The binder covers a stretch of β-sheet and its bordering loops on malonate decarboxylase holo-[acyl-carrier-protein] synthase from Bacillales. Exposed leucines, a proline and a phenylalanine make part of this surface hydrophobic, while acidic side chains and several arginines lie nearby. All structures and binding outcomes described here were computed, and none was measured in an experiment.

Target sequence: MELNPHDLLEINSAGDLISYTPMPDWVEASIAKAPFVVVRRYRAEKGLAAVGVRGSERSERFAAFLPVDSIISRITPEQLAQEKGWRGHSKNIFHCLEQVSSVMDCFSLEWGPAGGVGFELASGKETVTEKSDIDIVIRYSKKFTTSFAKEIEKQLNRQPIRIDVQVETTEGVFSLSEYASVELKTILMRTIDGPFLKEVHSI

Starting binder: MYEELTPEEREELDEEARKLLAEFAEYERDNGEPPEDPDDVLERFKNNQYDAEESNSDRLALQVYEDFVRRKQ

Backbone model:
């Protein structure tokens, strides 16, 4: 099973986690309420996945590892986009996500919700607020030129909620908005080996 | 290194670095990592107390500096 960053993994309990640092008290409570962890972009030993635990606060993030054998289920951003589970929700952020979905379909993009929106859709646990951004992942492909990215961003900027789009490549992840900018010659790419400033034309 | 820049260059570098470090902090938070405060990272960098092998934020600060100096040439 190949795991990608932003994949959500269902686990049985916080006891499934392997931590080389003291586990904060909030972690057990968080898993008990929503038994999902997020795959991190971090190297793990064979048979382990690098995972993060989300708490109720933005500051509540805990890095850990998970035995692959402990995975009950895997939910990808793309699966969340296919299921369109936001249609059963009344929150304004999910109405906005429906518009985002229409844009993604128009550009034939491989995409899905991530972050707090993705977590709420997967877990069923209320996580997003009226102040939340919409976090989106898109899979990079050869059609991703700066002109293509600019057109996507133009359509997304019509939305009243901030939409944070990350473009996932085999090497790492970069921001759609930075890639679309005419002013930037270098952008931040986060990789398994850490952050790098990359020239736009080299992507 | 940092001391070799003019006051105007230092201010420009600080502004660029703070923006990129804040962006990186958001990536780390979304990736389940505890993020570092950009001001703490910059303070370490200015005092030559950074460690690019142990801190990705320090690594980014150094790259921003190197890119800034290269663009001046």
């Amino acid at each position: 099973m190949e795991l990608n960053p932003h994949d959500l993994l269902e686990i049985n309990s916080a006891g499934d986690l392997i931590s080389y640092t003291p586990m904060p008290d909030w972690v057990e409570a968080s898993i008990a309420k929503a038994p999902f962890v997020v795959v991190r972009r971090y190297r793990a030993e064979k048979g382990l996945a690098a995972v993060g635990v989300r708490g109720s606060e933005r500051s509540e993030r805990f890095a850990a590892f998970l035995p692959v054998d402990s995975i009950i289920s895997r939910i990808t951003p793309e699966q969340l986009a296919q299921e369109k589970g936001w249609r059963g929700h009344s929150k304004n952020i999910f109405h906005c996500l429906e518009q985002v979905s229409s844009v993604m379909d128009c550009f034939s993009l491989e995409w899905g919700p991530a972050g707090g929106v993705g977590f709420e859709l997967a877990s069923g646990k209320e996580t997003v607020t009226e102040k939340s951004d919409i976090d989106i992942v898109i899979r990079y492909s050869k059609k991703f030129t700066t002109s293509f990215a600019k057109e996507i961003e133009k359509q997304l900027n019509r939305q009243p909620i901030r939409i944070d789009v990350q473009v996932e490549t085999t090497e790492g992840v970069f921001s759609l908005s930075e890639y679309a900018s005419v002013e930037l010659k270098t952008i931040l790419m986060r990789t398994i080996d850490g952050p790098f400033l990359k020239e736009v034309h080299s992507i | 290194m940092y001391e070799e820049l003019t006051p105007e260059e230092r201010e420009e570098l600080d502004e660029e670095a703070r923006k990129l470090l804040a962006e990186f902090a958001e990536y780390e938070r979304d990736n389940g990592e505890p993020p570092e405060d950009p001001d703490d990272v910059l303070e370490r960098f200015k005092n030559n107390q950074y460690d690019a092998e142990e801190s990705n934020s320090d690594r980014l600060a150094l790259q921003v500096y190197e890119d800034f100096v290269r663009r001046k040439q």

In the starting model, helix 1 of the binder lay across the sheet, with Phe24 against target Leu188, Arg190 and Pro195. Helix 3 followed the target strand from Pro195 to Leu197. Each trial was built on the running best, initially this design, and compared with it.

## Trial 1: Asp30Asn and Glu33Arg

Binder Asp30, on helix 1, sat near the like charges of target Asp135 and Asp164, while Glu33, in the following loop, formed a salt bridge with target Arg40. With both mutated, predicted binding was far weaker, and the starting design was kept. The variant could not be placed reliably on the target. An arginine facing Arg40 may have turned attraction into repulsion, but neither mutation was tested alone.

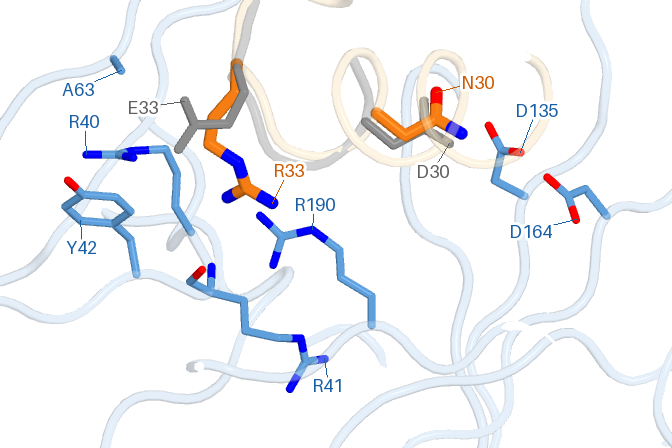
Asp30Asn and Glu33Arg laid onto the earlier pose near target Arg40, Asp135 and Asp164, with old side chains gray, new ones orange and target residues blue. Here and below, any dashes link polar atoms that lie close in one sampled model; the text follows the consensus of the predictions, so the two can differ.

## Trial 2: Glu23Arg and Tyr27Phe

On helix 1, Glu23 touched target Leu188 near the acidic Glu178, and Tyr27 hydrogen-bonded to target Gln166 and the Ser175 backbone. The modelled interface improved greatly, making this the running best.

Arg23 kept the Leu188 contact and formed a salt bridge with target Asp164, despite the nearby Arg162. Phe27 settled among target Gln166, Phe174, Leu188 and Arg190, and binder Asp30 now hydrogen-bonded to Gln166. Better charge pairing and a ring with no hydroxyl to bury could both have helped, though their shares cannot be separated.

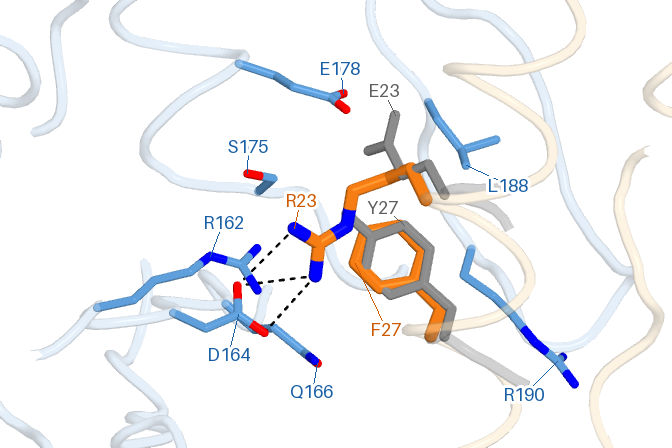
Glu23Arg and Tyr27Phe with target Asp164, Gln166, Glu178, Leu188 and Arg190.

## Trial 3: Asn31Tyr

Asn31, at the end of helix 1, rested against target Arg40 and Arg41 and hydrogen-bonded to the Arg41 backbone. Computed binding went down sharply, and the mutation was dropped. The binder shifted, leaving Tyr31 without a lasting contact. The ring was probably too bulky to fit beside this target loop.

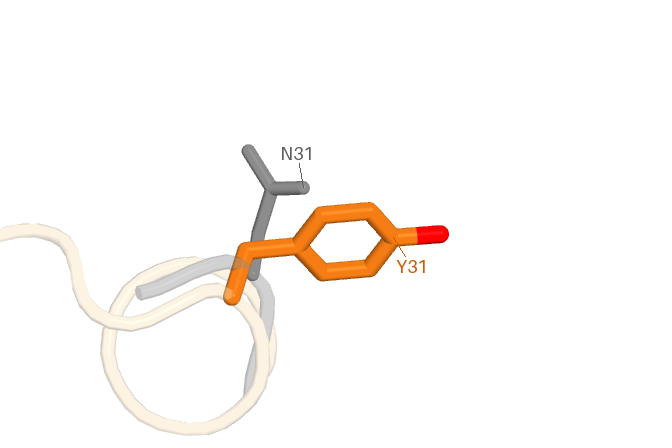
Asn31Tyr, with the previous binder laid onto the variant's pose.

## Trial 4: Phe27Asn

Binder Phe27 lay against target Gln166, Phe174, Leu188 and Arg190. Predicted affinity decreased with asparagine, so phenylalanine stayed. Asn27 reached only Arg190, and binder Leu20, Arg23 and Asp30 also lost contacts. A small polar amide apparently could not cover this part of the sheet as the ring had.

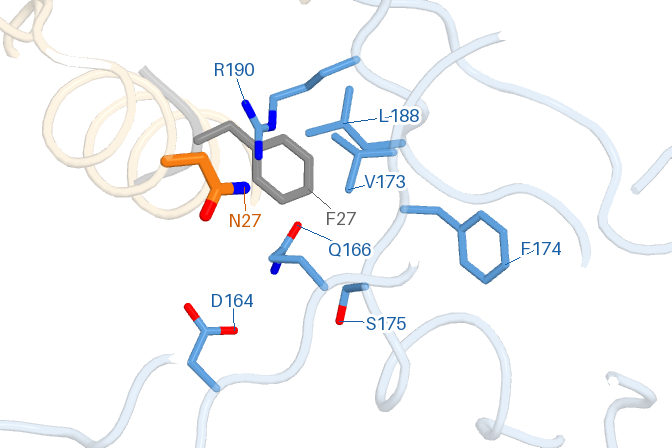
Phe27Asn with target Gln166, Phe174, Leu188 and Arg190.

## Trial 5: Leu20Trp

Leu20, earlier along helix 1, touched target Leu197. Tryptophan left predicted binding essentially unchanged and was not adopted. The indole spread over target Glu178, Thr186, Ile187, Leu188 and Leu197, which suggests that covering more of this partly polar patch was not enough in itself.

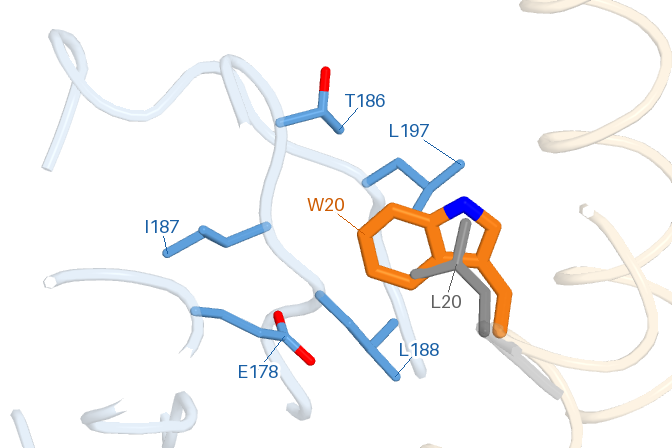
Leu20Trp with target Glu178, Thr186, Ile187, Leu188 and Leu197.

## Trial 6: Glu26Asp and Glu28Arg

On helix 1, Glu26 lay near the like charge of target Asp164, and Glu28 paired with target Arg190. Computed binding stayed about level, and neither mutation was kept. Asp26 formed a salt bridge with target Arg58, while Arg28 faced the positive Arg190. Binder Glu33 picked up a bridge to Arg190, so gains and losses may have cancelled.

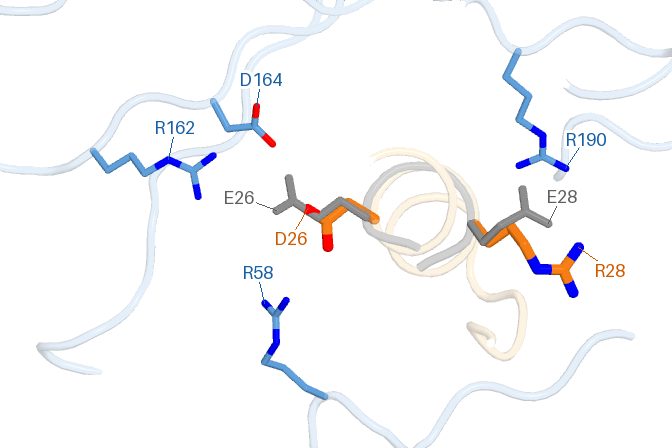
Glu26Asp and Glu28Arg with target Arg58, Arg162, Asp164 and Arg190.

## Trial 7: Asn56Asp

Asn56, on helix 3, leaned on target Pro195. Predicted affinity hardly moved, and the running best stood. Aspartate, nearly identical in shape, made the same contact, so the added charge seemed to matter little here.

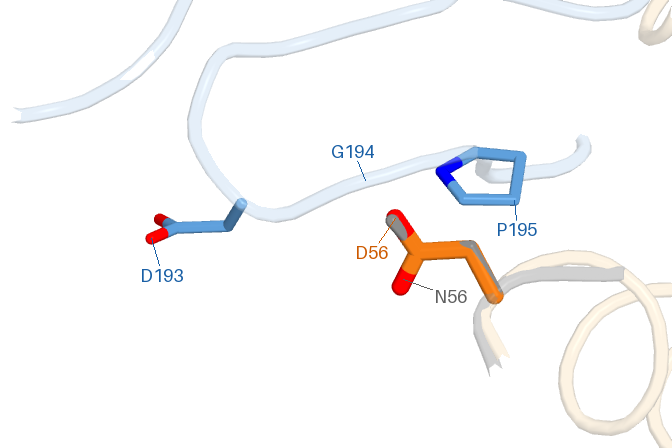
Asn56Asp with target Asp193, Gly194 and Pro195.

## Trial 8: Leu20Arg

Binder Leu20 again started with target Leu197 as its only partner. Predicted binding was stronger with arginine, and this variant became the running best. Arg20 still lay against Leu197, but added a salt bridge to target Glu178 and hydrogen bonds to the side chain and backbone of Thr186. Since tryptophan's extra bulk had made no difference, the gain probably came from these polar interactions.

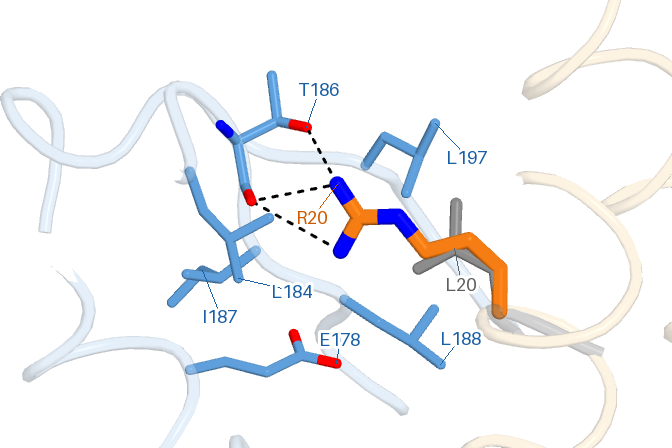
Leu20Arg with target Glu178, Thr186 and Leu197.

## Trial 9: Glu26Lys and Phe27Tyr

Binder Glu26 now bridged to target Arg162 while remaining near Asp164. Binder Phe27 contacted target Gln166, Val173, Phe174, Ser175, Leu188 and Arg190. The modelled interface deteriorated severely, and the pair was discarded.

The binder took a different pose in which neither new residue held a steady contact. The hydroxyl may have been hard to accommodate in the snug site around the ring. However, the starting design had docked with tyrosine there, so any such penalty would depend on its neighbours.

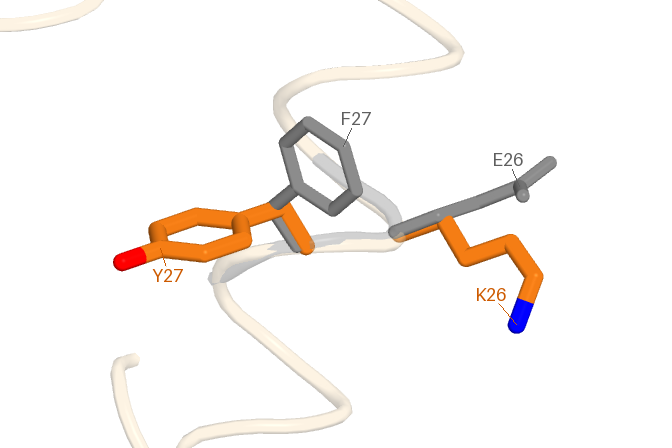
Glu26Lys and Phe27Tyr, with the previous binder laid onto the variant's pose.

## Trial 10: Glu26Lys and Gln63Leu

Binder Glu26 had the same neighbours, target Arg162 and Asp164, while Gln63 on helix 3 hydrogen-bonded to the backbone of target Pro195 and Leu197. Computed binding went up, and both mutations entered the running best.

Lys26 formed salt bridges with target Asp135 and Asp164. Leu63 only grazed the strand that glutamine had bonded to, and target Leu197 gained a contact with binder Asp67 while losing one with Leu60. The lysine's charge pairing is the more obvious explanation, although it was not isolated. The result also pointed to Tyr27, alone or together with lysine, as the difficulty in trial 9.

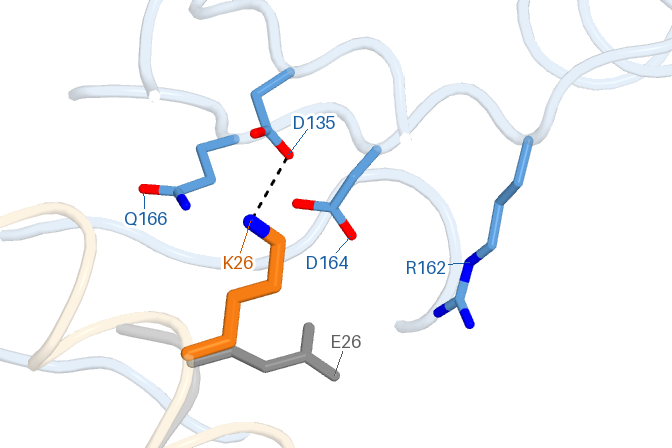
Glu26Lys with target Asp135, Arg162, Asp164 and Gln166.

## Trial 11: Asn31Glu

Binder Asn31 touched target Arg40, Arg41 and Arg190 and bonded to the Arg41 backbone. There was no real change in predicted binding, so asparagine remained. Glu31 preserved the backbone bond and bridged to Arg41 and Arg190. It also approached target Glu168, and binder Glu28 lost its own bridge to Arg190, which may have offset the gains.

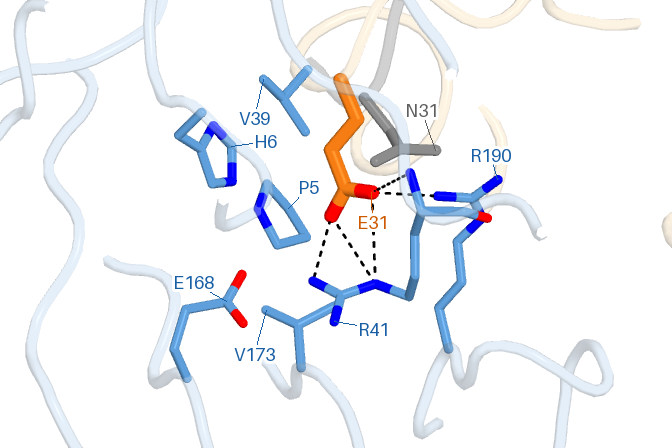
Asn31Glu with target Pro5, Arg41, Glu168 and Arg190.

## Trial 12: Arg20Met and Leu60Met

Binder Arg20 engaged target Glu178, Thr186 and Leu197, and Leu60 on helix 3 sat on target Leu188 and Pro195. Predicted binding was reduced, and the methionines were not kept. Met20 touched only Leu188, whereas Met60 retained the leucine's contacts and added Leu197. Loss of the arginine's polar interactions is the likely cause, in line with trial 8, though Met60 may have contributed.

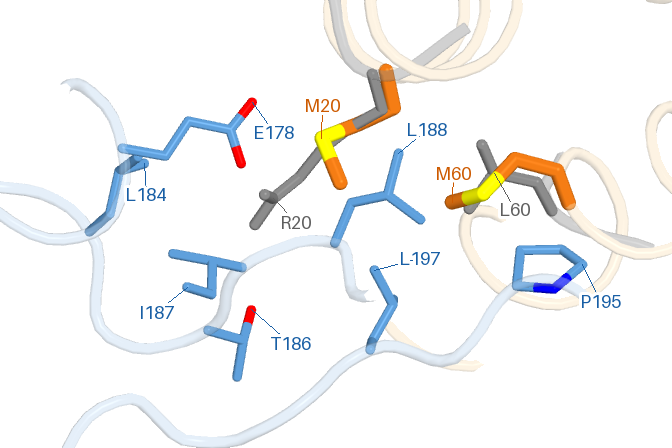
Arg20Met and Leu60Met with target Glu178, Thr186, Leu188, Pro195 and Leu197.

## Trial 13: Asp67Glu

Asp67, farther along helix 3, touched target Leu197. Computed binding held about steady, leaving the running best as it was. The longer glutamate kept that contact and hydrogen-bonded to target Thr186. Such a bond may gain little if it merely replaces one to water.

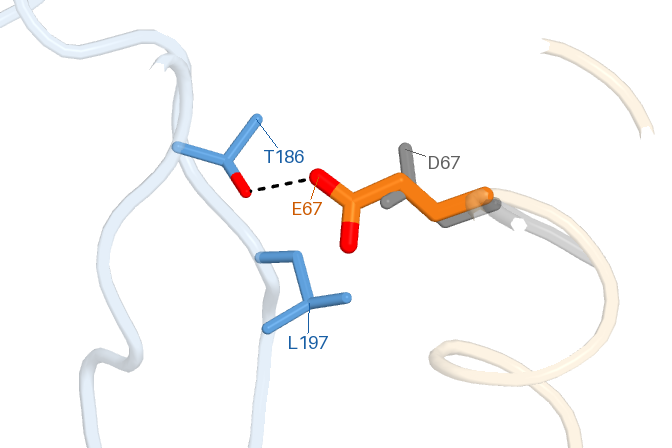
Asp67Glu with target Thr186 and Leu197.

## Trial 14: Pro35Asp and Arg59Lys

Pro35, in the binder's loop, touched target Ser59. Arg59 on helix 3 lay along target Pro195 and Phe196 and bonded to the Pro195 backbone. Predicted affinity was much the same, and neither mutation was carried forward. Asp35 had no stable partner, while Lys59 kept the packing and bonded to the backbone of target Asp193 instead. Lysine seemed a fair substitute, and the proline contact dispensable.

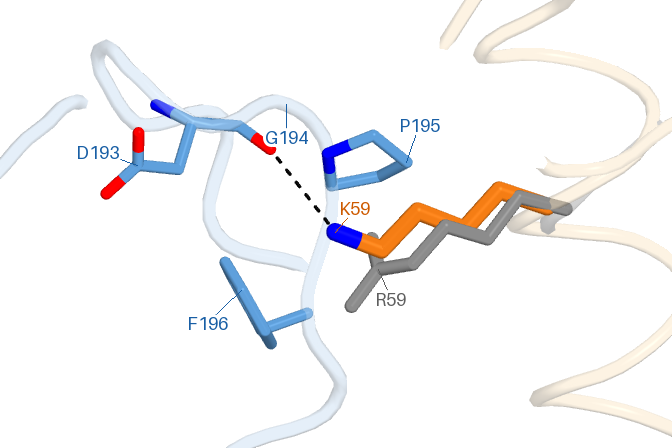
Arg59Lys with target Asp193, Gly194, Pro195 and Phe196.

## Trial 15: Lys26Tyr and Leu60Ile

Binder Lys26 paired with target Asp135 and Asp164, and Leu60 rested on target Leu188 and Pro195. The modelled interface deteriorated, so the running best was retained. Tyr26 hydrogen-bonded to target Asp133 and Asp135, and Ile60 had the same partners as leucine. Neutral hydrogen bonds probably served this acidic cluster less well than a positive charge, although a cost from the β-branched isoleucine cannot be excluded.

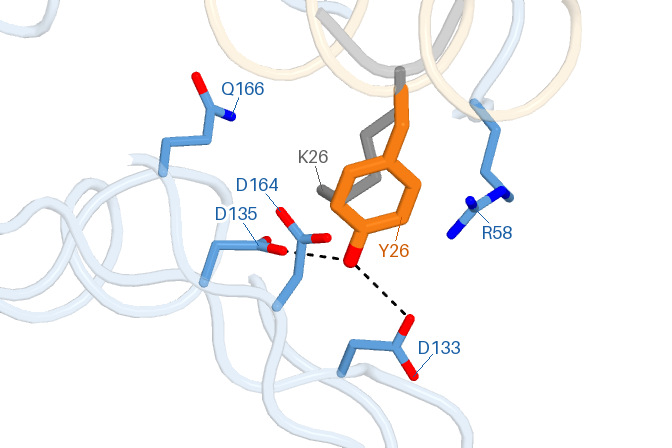
Lys26Tyr with target Asp133, Asp135 and Asp164.

## Trial 16: Phe27Ile and Asn56Met

Binder Phe27 filled its broad site between target Gln166, Phe174, Leu188 and Arg190, while Asn56 touched only target Pro195. Predicted binding was roughly unchanged, and the pair was not adopted. Ile27 kept just the Arg190 contact, but Met56 extended across target Arg190, Gly194 and Pro195. Methionine may have made up for the lost ring, or a hydrophobic isoleucine may cost less than asparagine did in trial 4.

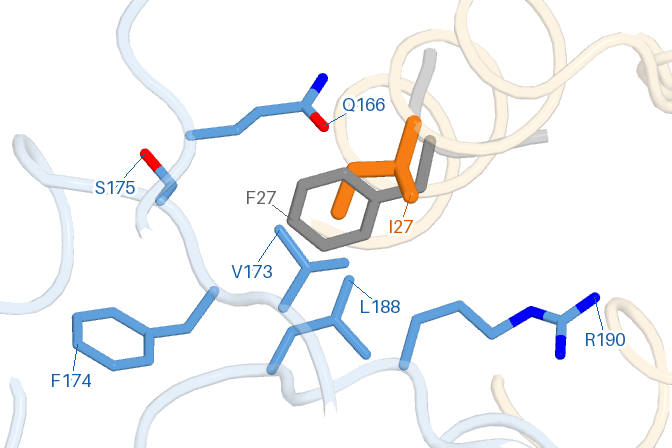
Phe27Ile with target Gln166, Phe174, Leu188 and Arg190.

## Trial 17: Arg59Tyr and Asp67Lys

On helix 3, Arg59 lay against target Pro195 and Phe196 with a hydrogen bond to the backbone, and Asp67 touched target Leu197. Predicted affinity decreased steeply, and the variant was set aside. No reliable pose emerged, so contacts cannot explain the result. A rigid ring may have fitted poorly where arginine and lysine both served, but Lys67 could equally be responsible.

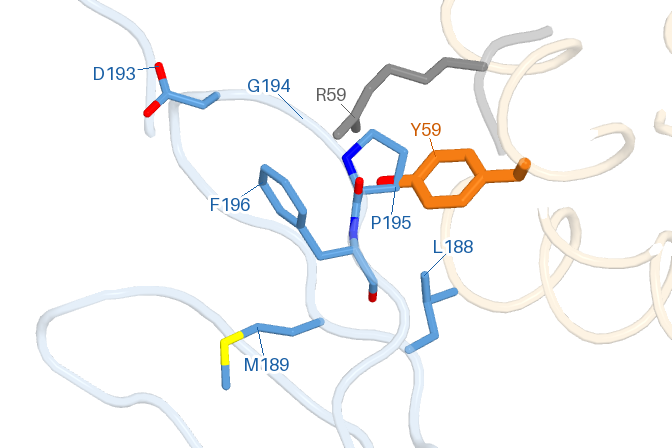
Arg59Tyr laid onto the earlier pose, with target Asp193, Pro195 and Phe196.

## Trial 18: Asn31Leu

Binder Asn31 still contacted target Arg40, Arg41 and Arg190, with its hydrogen bond to the Arg41 backbone. Leucine made little difference to computed binding and was not kept. It lay against target Pro5, His6 and Arg40, and binder Gly32 gained a backbone hydrogen bond with target Phe62. With glutamate and leucine tolerated but tyrosine not, size seemed to matter more here than polarity.

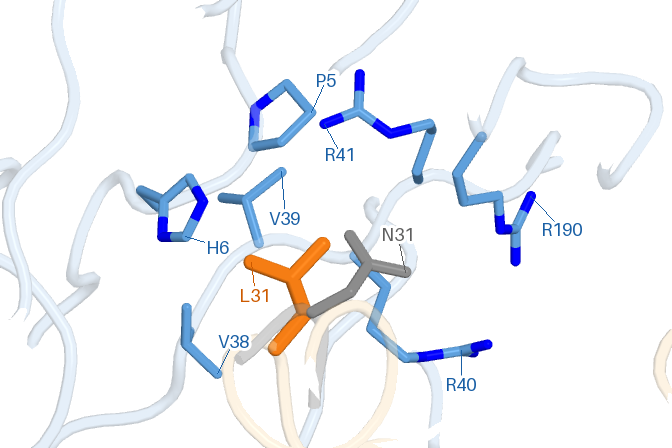
Asn31Leu with target Pro5, His6, Arg40 and Arg41.

## The final design and what the target favors

The best design overall came from trial 10 and carried Leu20Arg, Glu23Arg, Glu26Lys, Tyr27Phe and Gln63Leu. Its predicted binding was far stronger than that of the start, and its interface was modelled with confidence.

Final binder: MYEELTPEEREELDEEARKRLARFAKFERDNGEPPEDPDDVLERFKNNQYDAEESNSDRLALLVYEDFVRRKQ

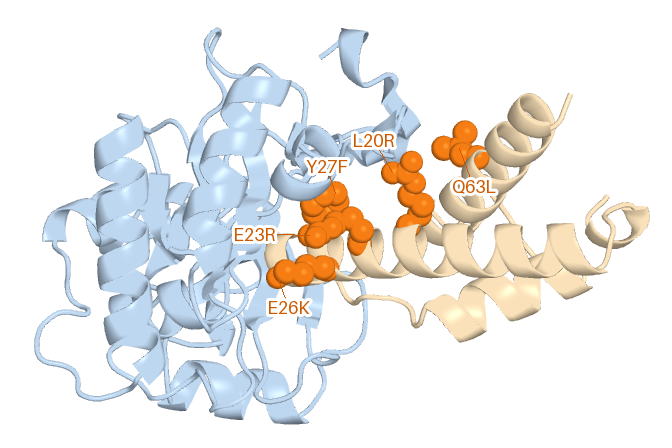
The final complex, with the target pale blue, the binder pale orange and side chains that differ from the start as orange spheres.

The predictions favor a hydrophobic centre flanked by matched charges. Binder Phe24, Phe27 and Leu60 covered the sheet around target Leu188. Beside them, long basic side chains met the target's acids: Arg20 reached Glu178, Arg23 reached Asp164, and Lys26 reached both Asp135 and Asp164. Only Arg20 was shown to help on its own. Acidic binder residues at 28 and 33 complemented target Arg190 and Arg40, and a flexible arginine or lysine at 59 suited the strand at target Pro195 and Phe196. Binder positions 31 and 56 accepted several side chains of moderate size.

On the binder, the predictions argue against a small polar residue at 27 or a large ring at 31. Paired mutations suggest, less firmly, keeping the positive charges at 20 and 26, avoiding tyrosine at 27, and avoiding Asp30Asn with Glu33Arg or Arg59Tyr with Asp67Lys. Extra contacts alone often left predicted binding unchanged, whereas every gain included a new basic side chain within reach of a target carboxylate.